Client: The tryptophan of the WXG motif is the signature residue of this target, a WXG100 family type VII secretion target from Microbacteriaceae, possibly one domain of a longer protein.

The target sequence is: MLMSSWAMSGAAGQVRTIDGNLERLLSQLVTAGVWTGPDADRFAQDWYDQVHTPLVAAANKMDSIAFETLD

The starting minibinder, 74 residues long, is: NLRAPLKELKALIEARREKGGDETDPLDEILESLAEDLVDFVEDGERYPDPRAVEFAEAIYEEAVKQLVEIVKQ

Co-folded model of the target and the binder:
């Protein structure tokens, strides 16, 4: 039980790391001026809504489950 | 081809379920759902006129799912 809770909390951290790595890649594309315009803005918004938000939500859920499993 | 990493993740989860008995691990459910959402993101990318958007969506998806597979392997 504690090992499973510990693994879940560790997984949440790994998911947040994935989110940060992907956000960095997106920033290099859009912020650095490699790709600009309405299509680039829409892609960045879609990434935020469809990749970033689900990654953060999954990590938060993993932390919530880990906390409940501790007790 | 884009679904190959998703199939690998699902196979690993099924193998873990068989080793761990009948109980479904909440971690596996969350990771599988997340991977499916990422595939949906890539498939929506076909509507972008710039082929760079498609390449970037594929790169983001592939990297994300590869890292999710590594989590399940632990």
């Amino acid at each position: 039980m504690l090992m499973s809770s510990w693994a879940m909390s560790g997984a949440a951290g790994q998911v947040r790391t994935i989110d940060g790595n992907l956000e960095r890649l997106l920033s290099q594309l859009v912020t650095a001026g490699v790709w600009t315009g309405p299509d680039a803005d829409r892609f960045a918004q879609d990434w935020y809504d469809q990749v970033h938000t689900p990654l953060v939500a999954a990590a938060n859920k993993m932390d919530s489950i880990a906390f409940e499993t501790l007790d | 081809n884009l679904r190959a990493p998703l199939k690998e993740l699902k196979a690993l989860i099924e193998a873990r379920r068989e080793k761990g008995g009948d109980e479904t691990d909440p971690l596996d459910e969350i990771l599988e759902s997340l991977a499916e959402d990422l595939v949906d993101f890539v498939e929506d990318g076909e509507r972008y006129p710039d082929p760079r958007a498609v390449e970037f969506a594929e790169a983001i998806y592939e990297e994300a799912v590869k890292q999710l597979v590594e989590i399940v392997k632990q």

Consultant: Every structure here is computed, as is every verdict on whether a swap strengthens, weakens or preserves binding; none is measured. Each candidate is a set of binder swaps made on the current lead and compared with it.

Client: Would I30G/L31I hurt how this binder sticks to the target?

Consultant: Yes, it's predicted to hurt. Neither this candidate nor the start has a reliable pose, so contacts can't say why. Both swaps are in the binder's second helix, which glycine may loosen. The start remains the current lead.

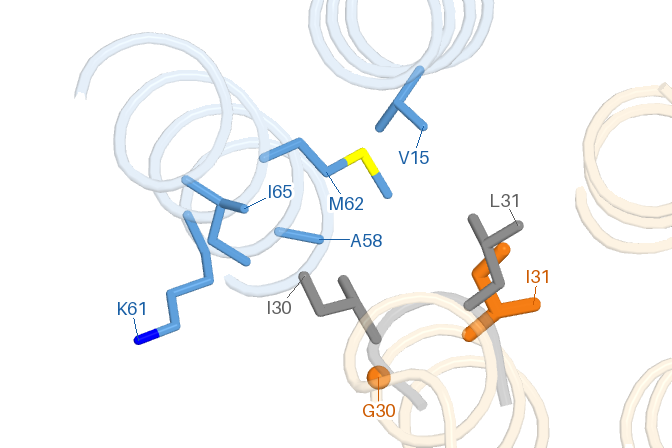
I30G/L31I near target Ala58, Lys61 and Met62, with old side chains gray, new ones orange and target residues blue. Throughout, dashed lines are the polar contacts of just the one model drawn; only those that persist from model to model count as bonds in the text.

Client: Would the L34F/A64L variant outcompete the current lead?

Consultant: No, it's expected to lose. It adds bulk to the binder's second and third helices, but again there is no trustworthy placement to interpret.

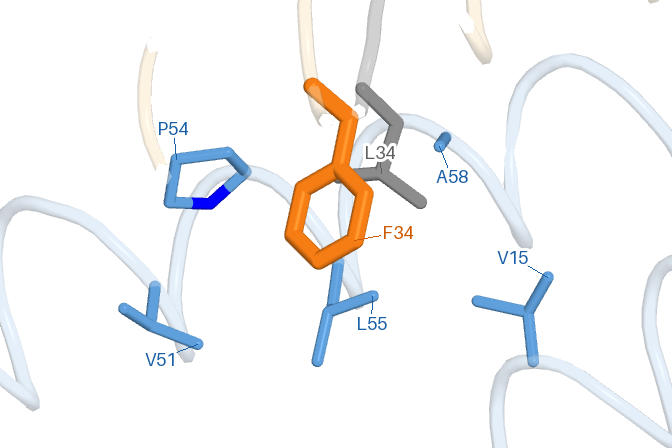
L34F with target Pro54, Leu55 and Ala58.

Client: Does Y48R/F56G make the binder stick better?

Consultant: Yes, predicted binding improves greatly, and this becomes the current lead. A well-defined pose appears. In a binder loop, Arg48 forms a salt bridge with target Asp46 and lies against target Arg42, despite their like charges. Gly56, in the third helix, only grazes target Leu29 and Phe43. The charge pair may anchor the loop, and losing the ring may make room, but the credit can't be divided.

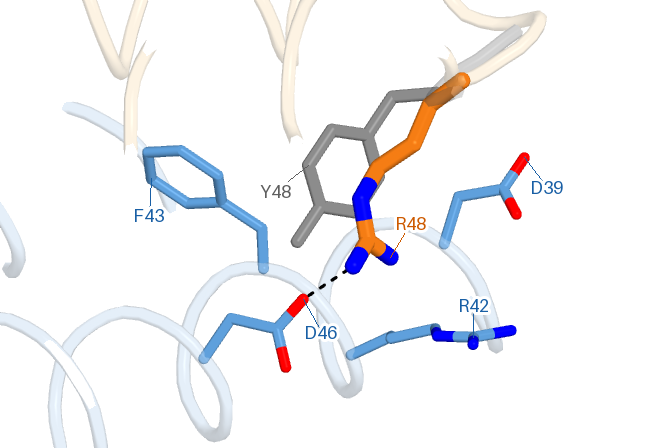
Y48R with target Asp39, Arg42, Phe43 and Asp46.

Client: Would I30Y/R48Q weaken the binder's hold?

Consultant: Yes, severely, by prediction, and the pose becomes uncertain. In the current lead, binder Ile30 rests against target Ala58, Lys61 and Met62, where tyrosine may not fit. Glutamine at binder position 48 also lacks the charge to pair with target Asp46.

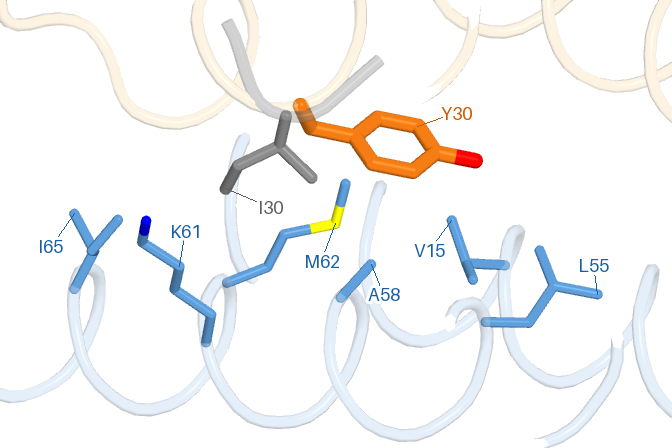
I30Y overlaid on the current lead's pose, near target Ala58, Lys61 and Met62.

Client: Would I30L/L34Q beat the current lead?

Consultant: No, it's expected to lose heavily, with no dependable pose. Binder Leu34 normally covers target Pro54, Leu55 and Ala58, a nonpolar patch that probably suits glutamine poorly. Leucine at binder position 30 keeps the greasiness but changes the branching, which could matter too.

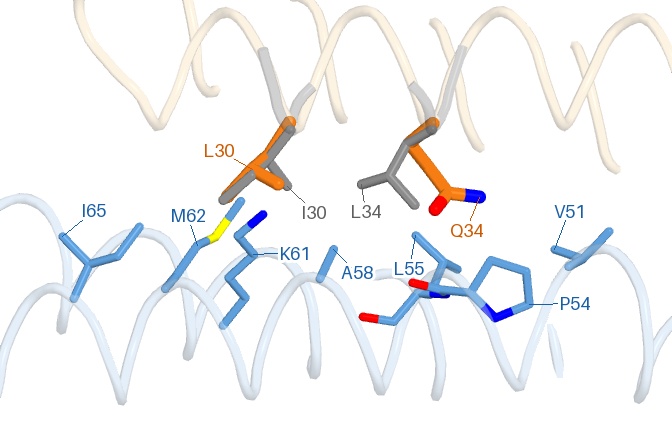
I30L/L34Q with target Pro54, Leu55, Ala58 and Met62.

Client: Does L31M/G56M improve binding?

Consultant: No, predicted binding gets worse. Binder Met31 presses on target Met62, which leucine only brushed. Binder Met56 reaches target Leu29, Trp35 and Phe43, and binder Ala57 gains contact with that phenylalanine. But binder Asp50 loses its packing on target Asp39, and binder Ile60 on target Leu29. Filling the space at 56 may displace its neighbours.

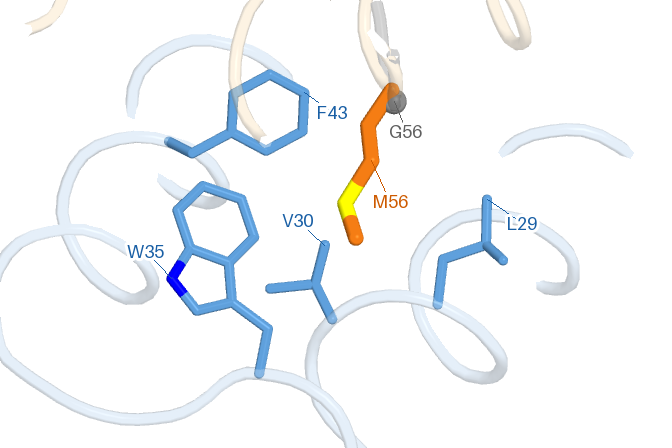
G56M with target Leu29, Trp35 and Phe43.

Client: Would I71M/Q74R hurt?

Consultant: Yes, a large loss is predicted. Near the binder's C-terminus, Met71 adds target Ala11 and Val15 to isoleucine's contact with target Gln14. However, binder Gln74 hydrogen-bonds to Gln14, whereas arginine hardly touches it, and binder Asp50 again slips off target Asp39. The extra nonpolar contact apparently doesn't compensate.

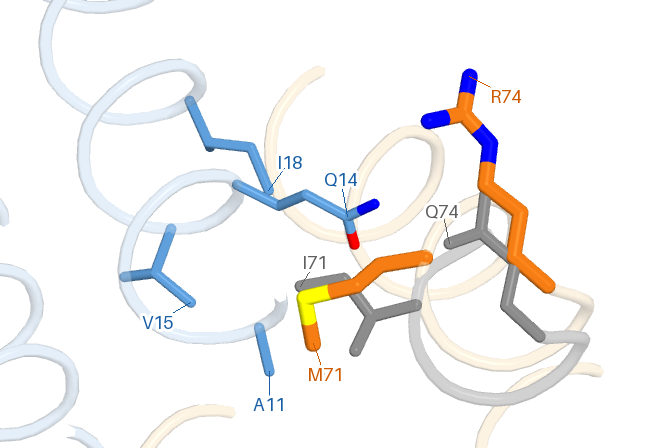
I71M/Q74R with target Ala11, Gln14 and Val15.

Client: Would R52A/L68H outcompete the current lead?

Consultant: No, it should fall far behind, and the model can't place it reliably. Both swaps alter contacts of the binder's third helix: Arg52 lies against target Trp35, and Leu68 against target Ile18. Alanine probably can't reach the ring, while histidine is a polar partner for isoleucine.

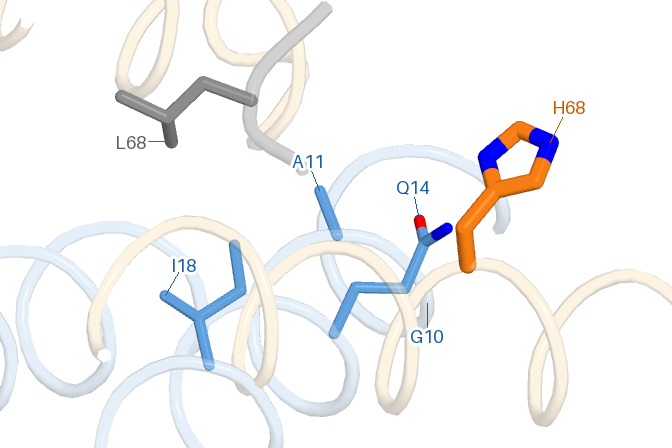
L68H overlaid on the current lead's pose, near target Gln14 and Ile18.

Client: Does L31Y/D50N make it stick better?

Consultant: No, it's predicted to stick much worse. Binder Tyr31 packs against target Met62, and binder Leu27 picks up target Ala11. In the binder's loop, though, Asp50 hydrogen-bonds to target Trp35 and rests on both it and target Asp39; asparagine only skims them. Removing the like charge beside Asp39 sounds helpful, but the lost hydrogen bond may matter more.

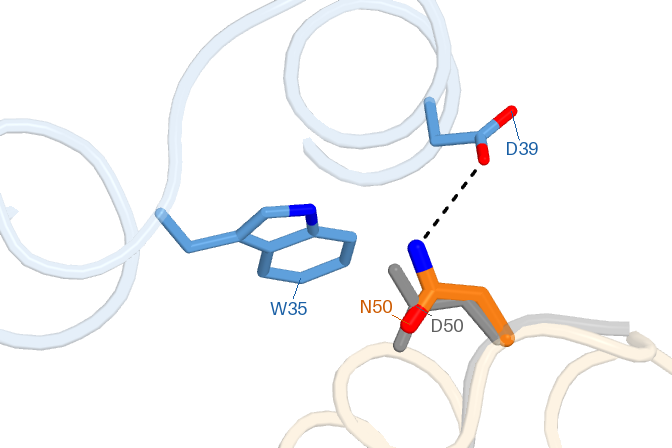
D50N with target Trp35 and Asp39.

Client: Would L34R/Q74I damage binding?

Consultant: Yes, badly, in the prediction, and no firm pose survives. Arginine brings a charge to the nonpolar patch around target Leu55, and isoleucine can't make a side-chain hydrogen bond to target Gln14. Either mismatch could be responsible.

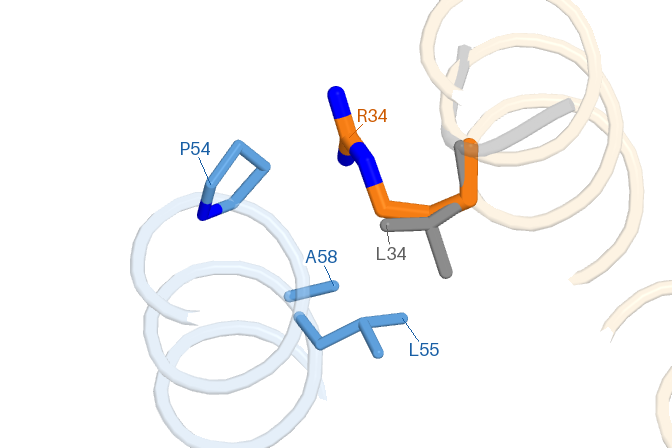
L34R with target Pro54, Leu55 and Ala58.

Client: Would L68V/Q74S win against the current lead?

Consultant: No, it's expected to lose. Both side chains get shorter: binder Val68 scarcely reaches target Ile18, and binder Ser74 gives up the hydrogen bond to target Gln14. Binder Leu27 gains target Ala11, but binder Leu34 loses target Ala58. Keeping the chemistry seems insufficient without the reach.

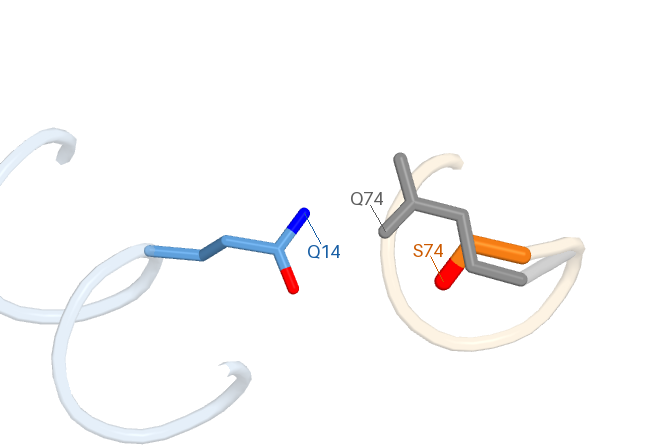
Q74S with target Gln14.

Client: Does D50H/Q67L tighten binding?

Consultant: No, computed binding is far worse, and the placement is unreliable. Histidine may not reproduce binder Asp50's hydrogen bond to target Trp35. In the third helix, binder Gln67 both packs on target Ile18 and hydrogen-bonds to target Asn21; leucine could do only the first job.

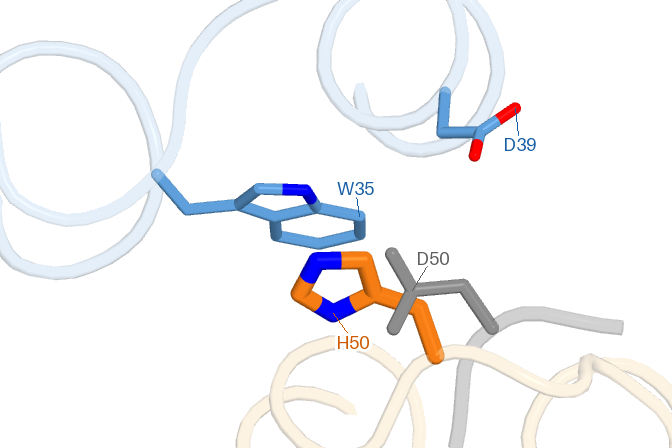
D50H with target Trp35 and Asp39.

Client: Would R52K/Q74A hurt the interaction?

Consultant: Yes, it's predicted to hurt a great deal. Binder Lys52 still lies on target Trp35, and binder Leu27 gains target Ala11, but binder Ala74 has no lasting target contact. The missing bond to target Gln14 may contribute, as may losing arginine's flat guanidinium group. These contacts don't fully explain so large a drop.

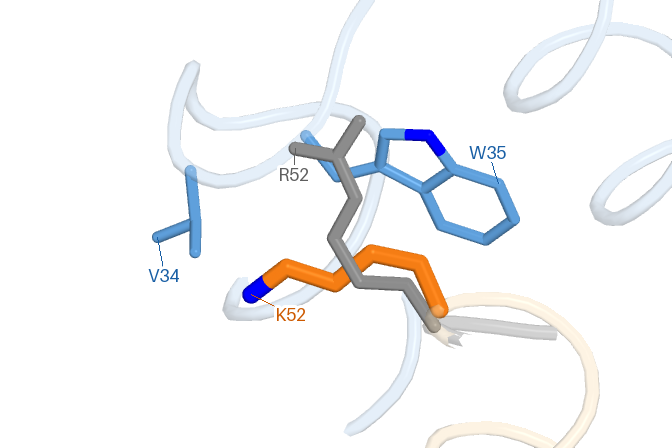
R52K with target Val34 and Trp35.

Client: Would D37L/Q74M outcompete the current lead?

Consultant: No, it's expected to lose by a wide margin, without a settled pose. Binder Asp37, in the second helix, only brushes target Gln50 and Pro54, so its contacts explain little. Methionine has roughly glutamine's reach but no amide to offer target Gln14.

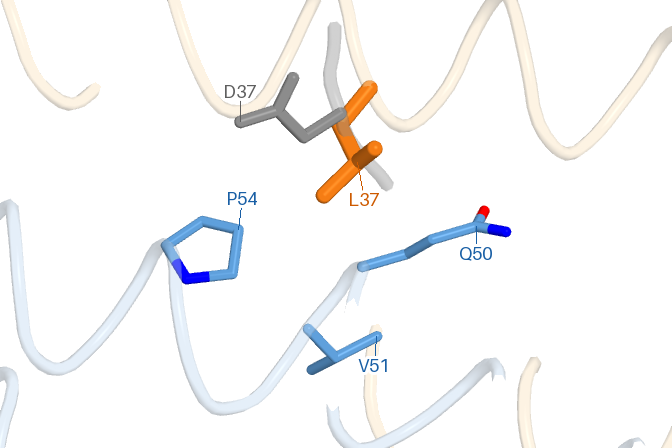
D37L overlaid on the current lead's pose, near target Gln50 and Pro54.

Client: Does F41L/V54T help it stick?

Consultant: No, predicted binding falls sharply, and the pose is in doubt. Binder Phe41, in the second helix, nestles among target Phe43, Asp46, Trp47, Gln50 and Val51. Leucine probably underfills that partly aromatic site. Binder Val54 has no steady target contact, though threonine might disturb the binder's third helix.

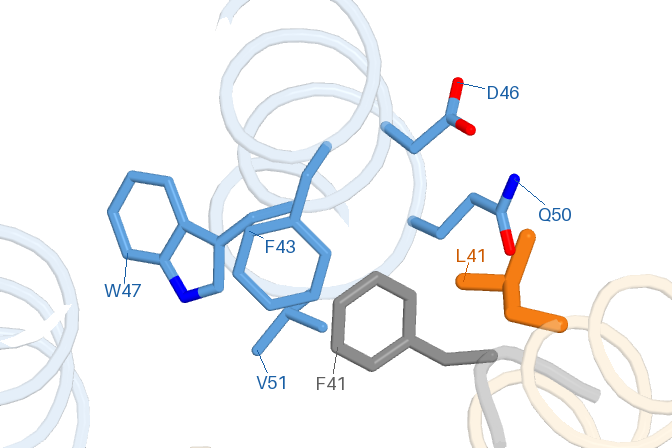
F41L overlaid on the current lead's pose, near target Phe43, Trp47 and Val51.

Client: Would D44L/A64G hurt how it sticks?

Consultant: No, it should help, actually, and it becomes the current lead. Binder position 44 trades a hydrogen bond with target Gln50 for packing on target Asp46, and sheds a negative charge near that aspartate. Binder Gly64 only grazes target Leu22, where alanine was in firm contact. Binder Leu27 gains target Ala11, and binder Leu34 gains target Val15. Less repulsion or closer seating could explain it, but neither swap is isolated.

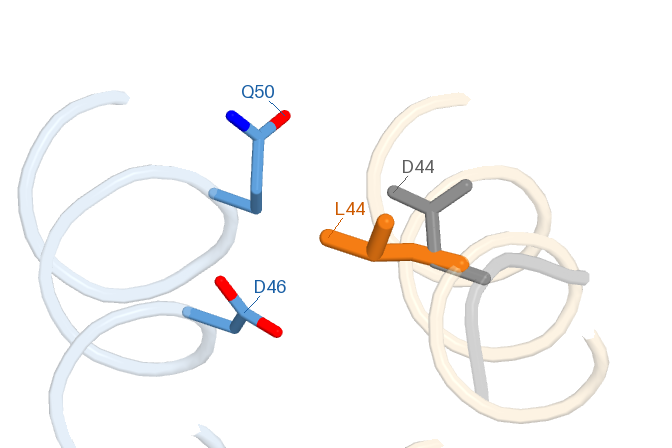
D44L with target Asp46 and Gln50.

Client: Would A57V/L68F beat the current lead?

Consultant: No, it's predicted to lose heavily, with no convincing pose. Both swaps enlarge the binder's third helix where it faces the target: Ala57 just touches target Phe43, and Leu68 already sits against target Ile18. Crowding is a plausible cause.

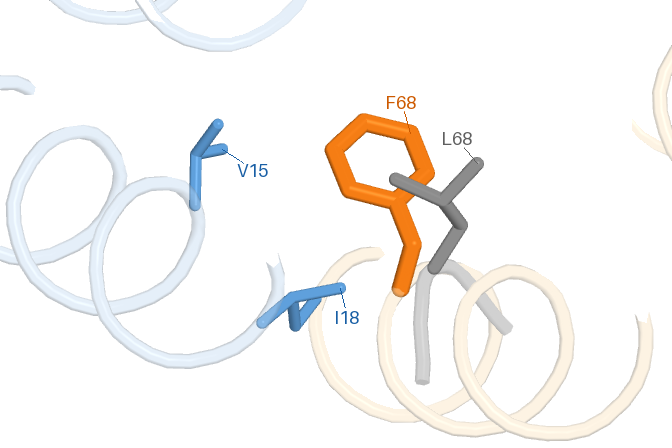
L68F with target Val15 and Ile18.

Client: Does E23L/P26R make the binder stick better?

Consultant: Yes, predicted binding improves, and both swaps are kept. Early in the binder's second helix, Glu23 has no stable target contact, whereas Leu23 packs against target Met3, Ser4, Met8 and Thr69. Binder Pro26 barely meets target Ile65; Arg26 lies along it and forms a salt bridge with target Glu68. The pair seems to extend the interface over the target's two ends, though their separate shares are unknown.

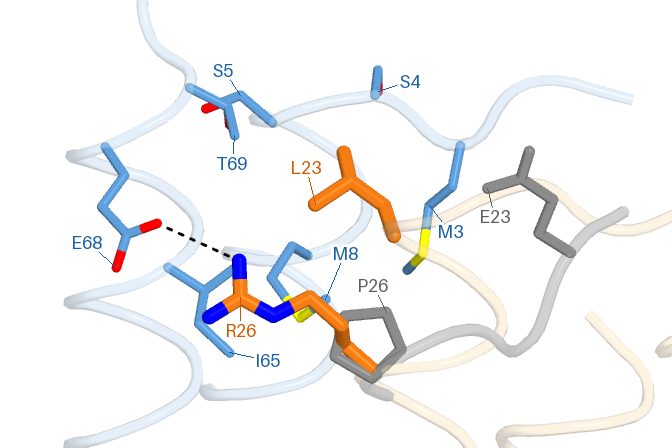
E23L/P26R with target Met3, Met8, Ile65, Glu68 and Thr69, the old binder overlaid on the new pose.

Client: Which design is best overall?

Consultant: That one, carrying E23L/P26R/D44L/Y48R/F56G/A64G. It is predicted to bind far better than the start, with a confidently modelled interface.

Its sequence is: NLRAPLKELKALIEARREKGGDLTDRLDEILESLAEDLVDFVELGERRPDPRAVEGAEAIYEEGVKQLVEIVKQ

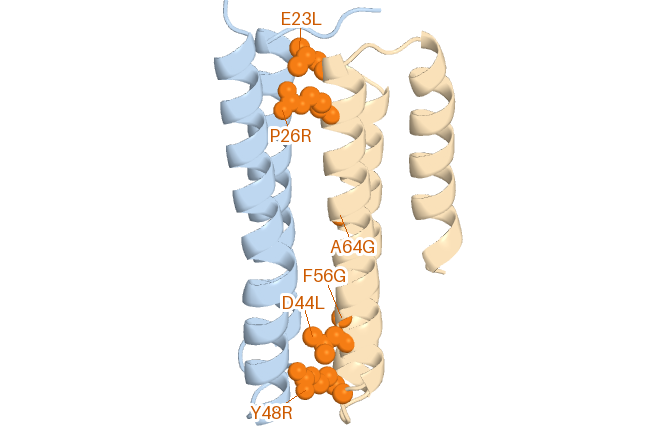
The whole final complex, with the target pale blue, the binder pale orange and side chains that differ from the start as orange spheres.

Client: So what does this target want from a binder?

Consultant: The predictions favor a long nonpolar face built from two helices. On the binder's second helix, Leu23 and Leu27 cover target Met3 and Met8, Ile30 meets target Met62, Leu34 covers the patch around target Leu55, and Leu38 meets target Val51. An aromatic at binder position 41 suits target Phe43 and Trp47. On the third helix, Ile60 lies among target Leu22, Leu25, Leu29, Phe43 and Trp47, while Leu68 fits target Ile18. Small residues appear to suit binder positions 56, 57 and 64.

Around that face, the models favor specific partners: binder Arg26 and Arg48 for target Glu68 and Asp46, neutral binder Leu44 beside that same aspartate, binder Asp50 and Arg52 for target Trp35, and binder Gln67 and Gln74 for target Asn21 and Gln14.

Because swaps come in pairs, each preference is an inference. Still, the predictions argue against polar or charged residues at binder position 34, resizing 41 or 68, adding bulk at 56, 57 or 64, and giving up the hydrogen bonds at 50, 67 or 74, even in exchange for extra packing elsewhere.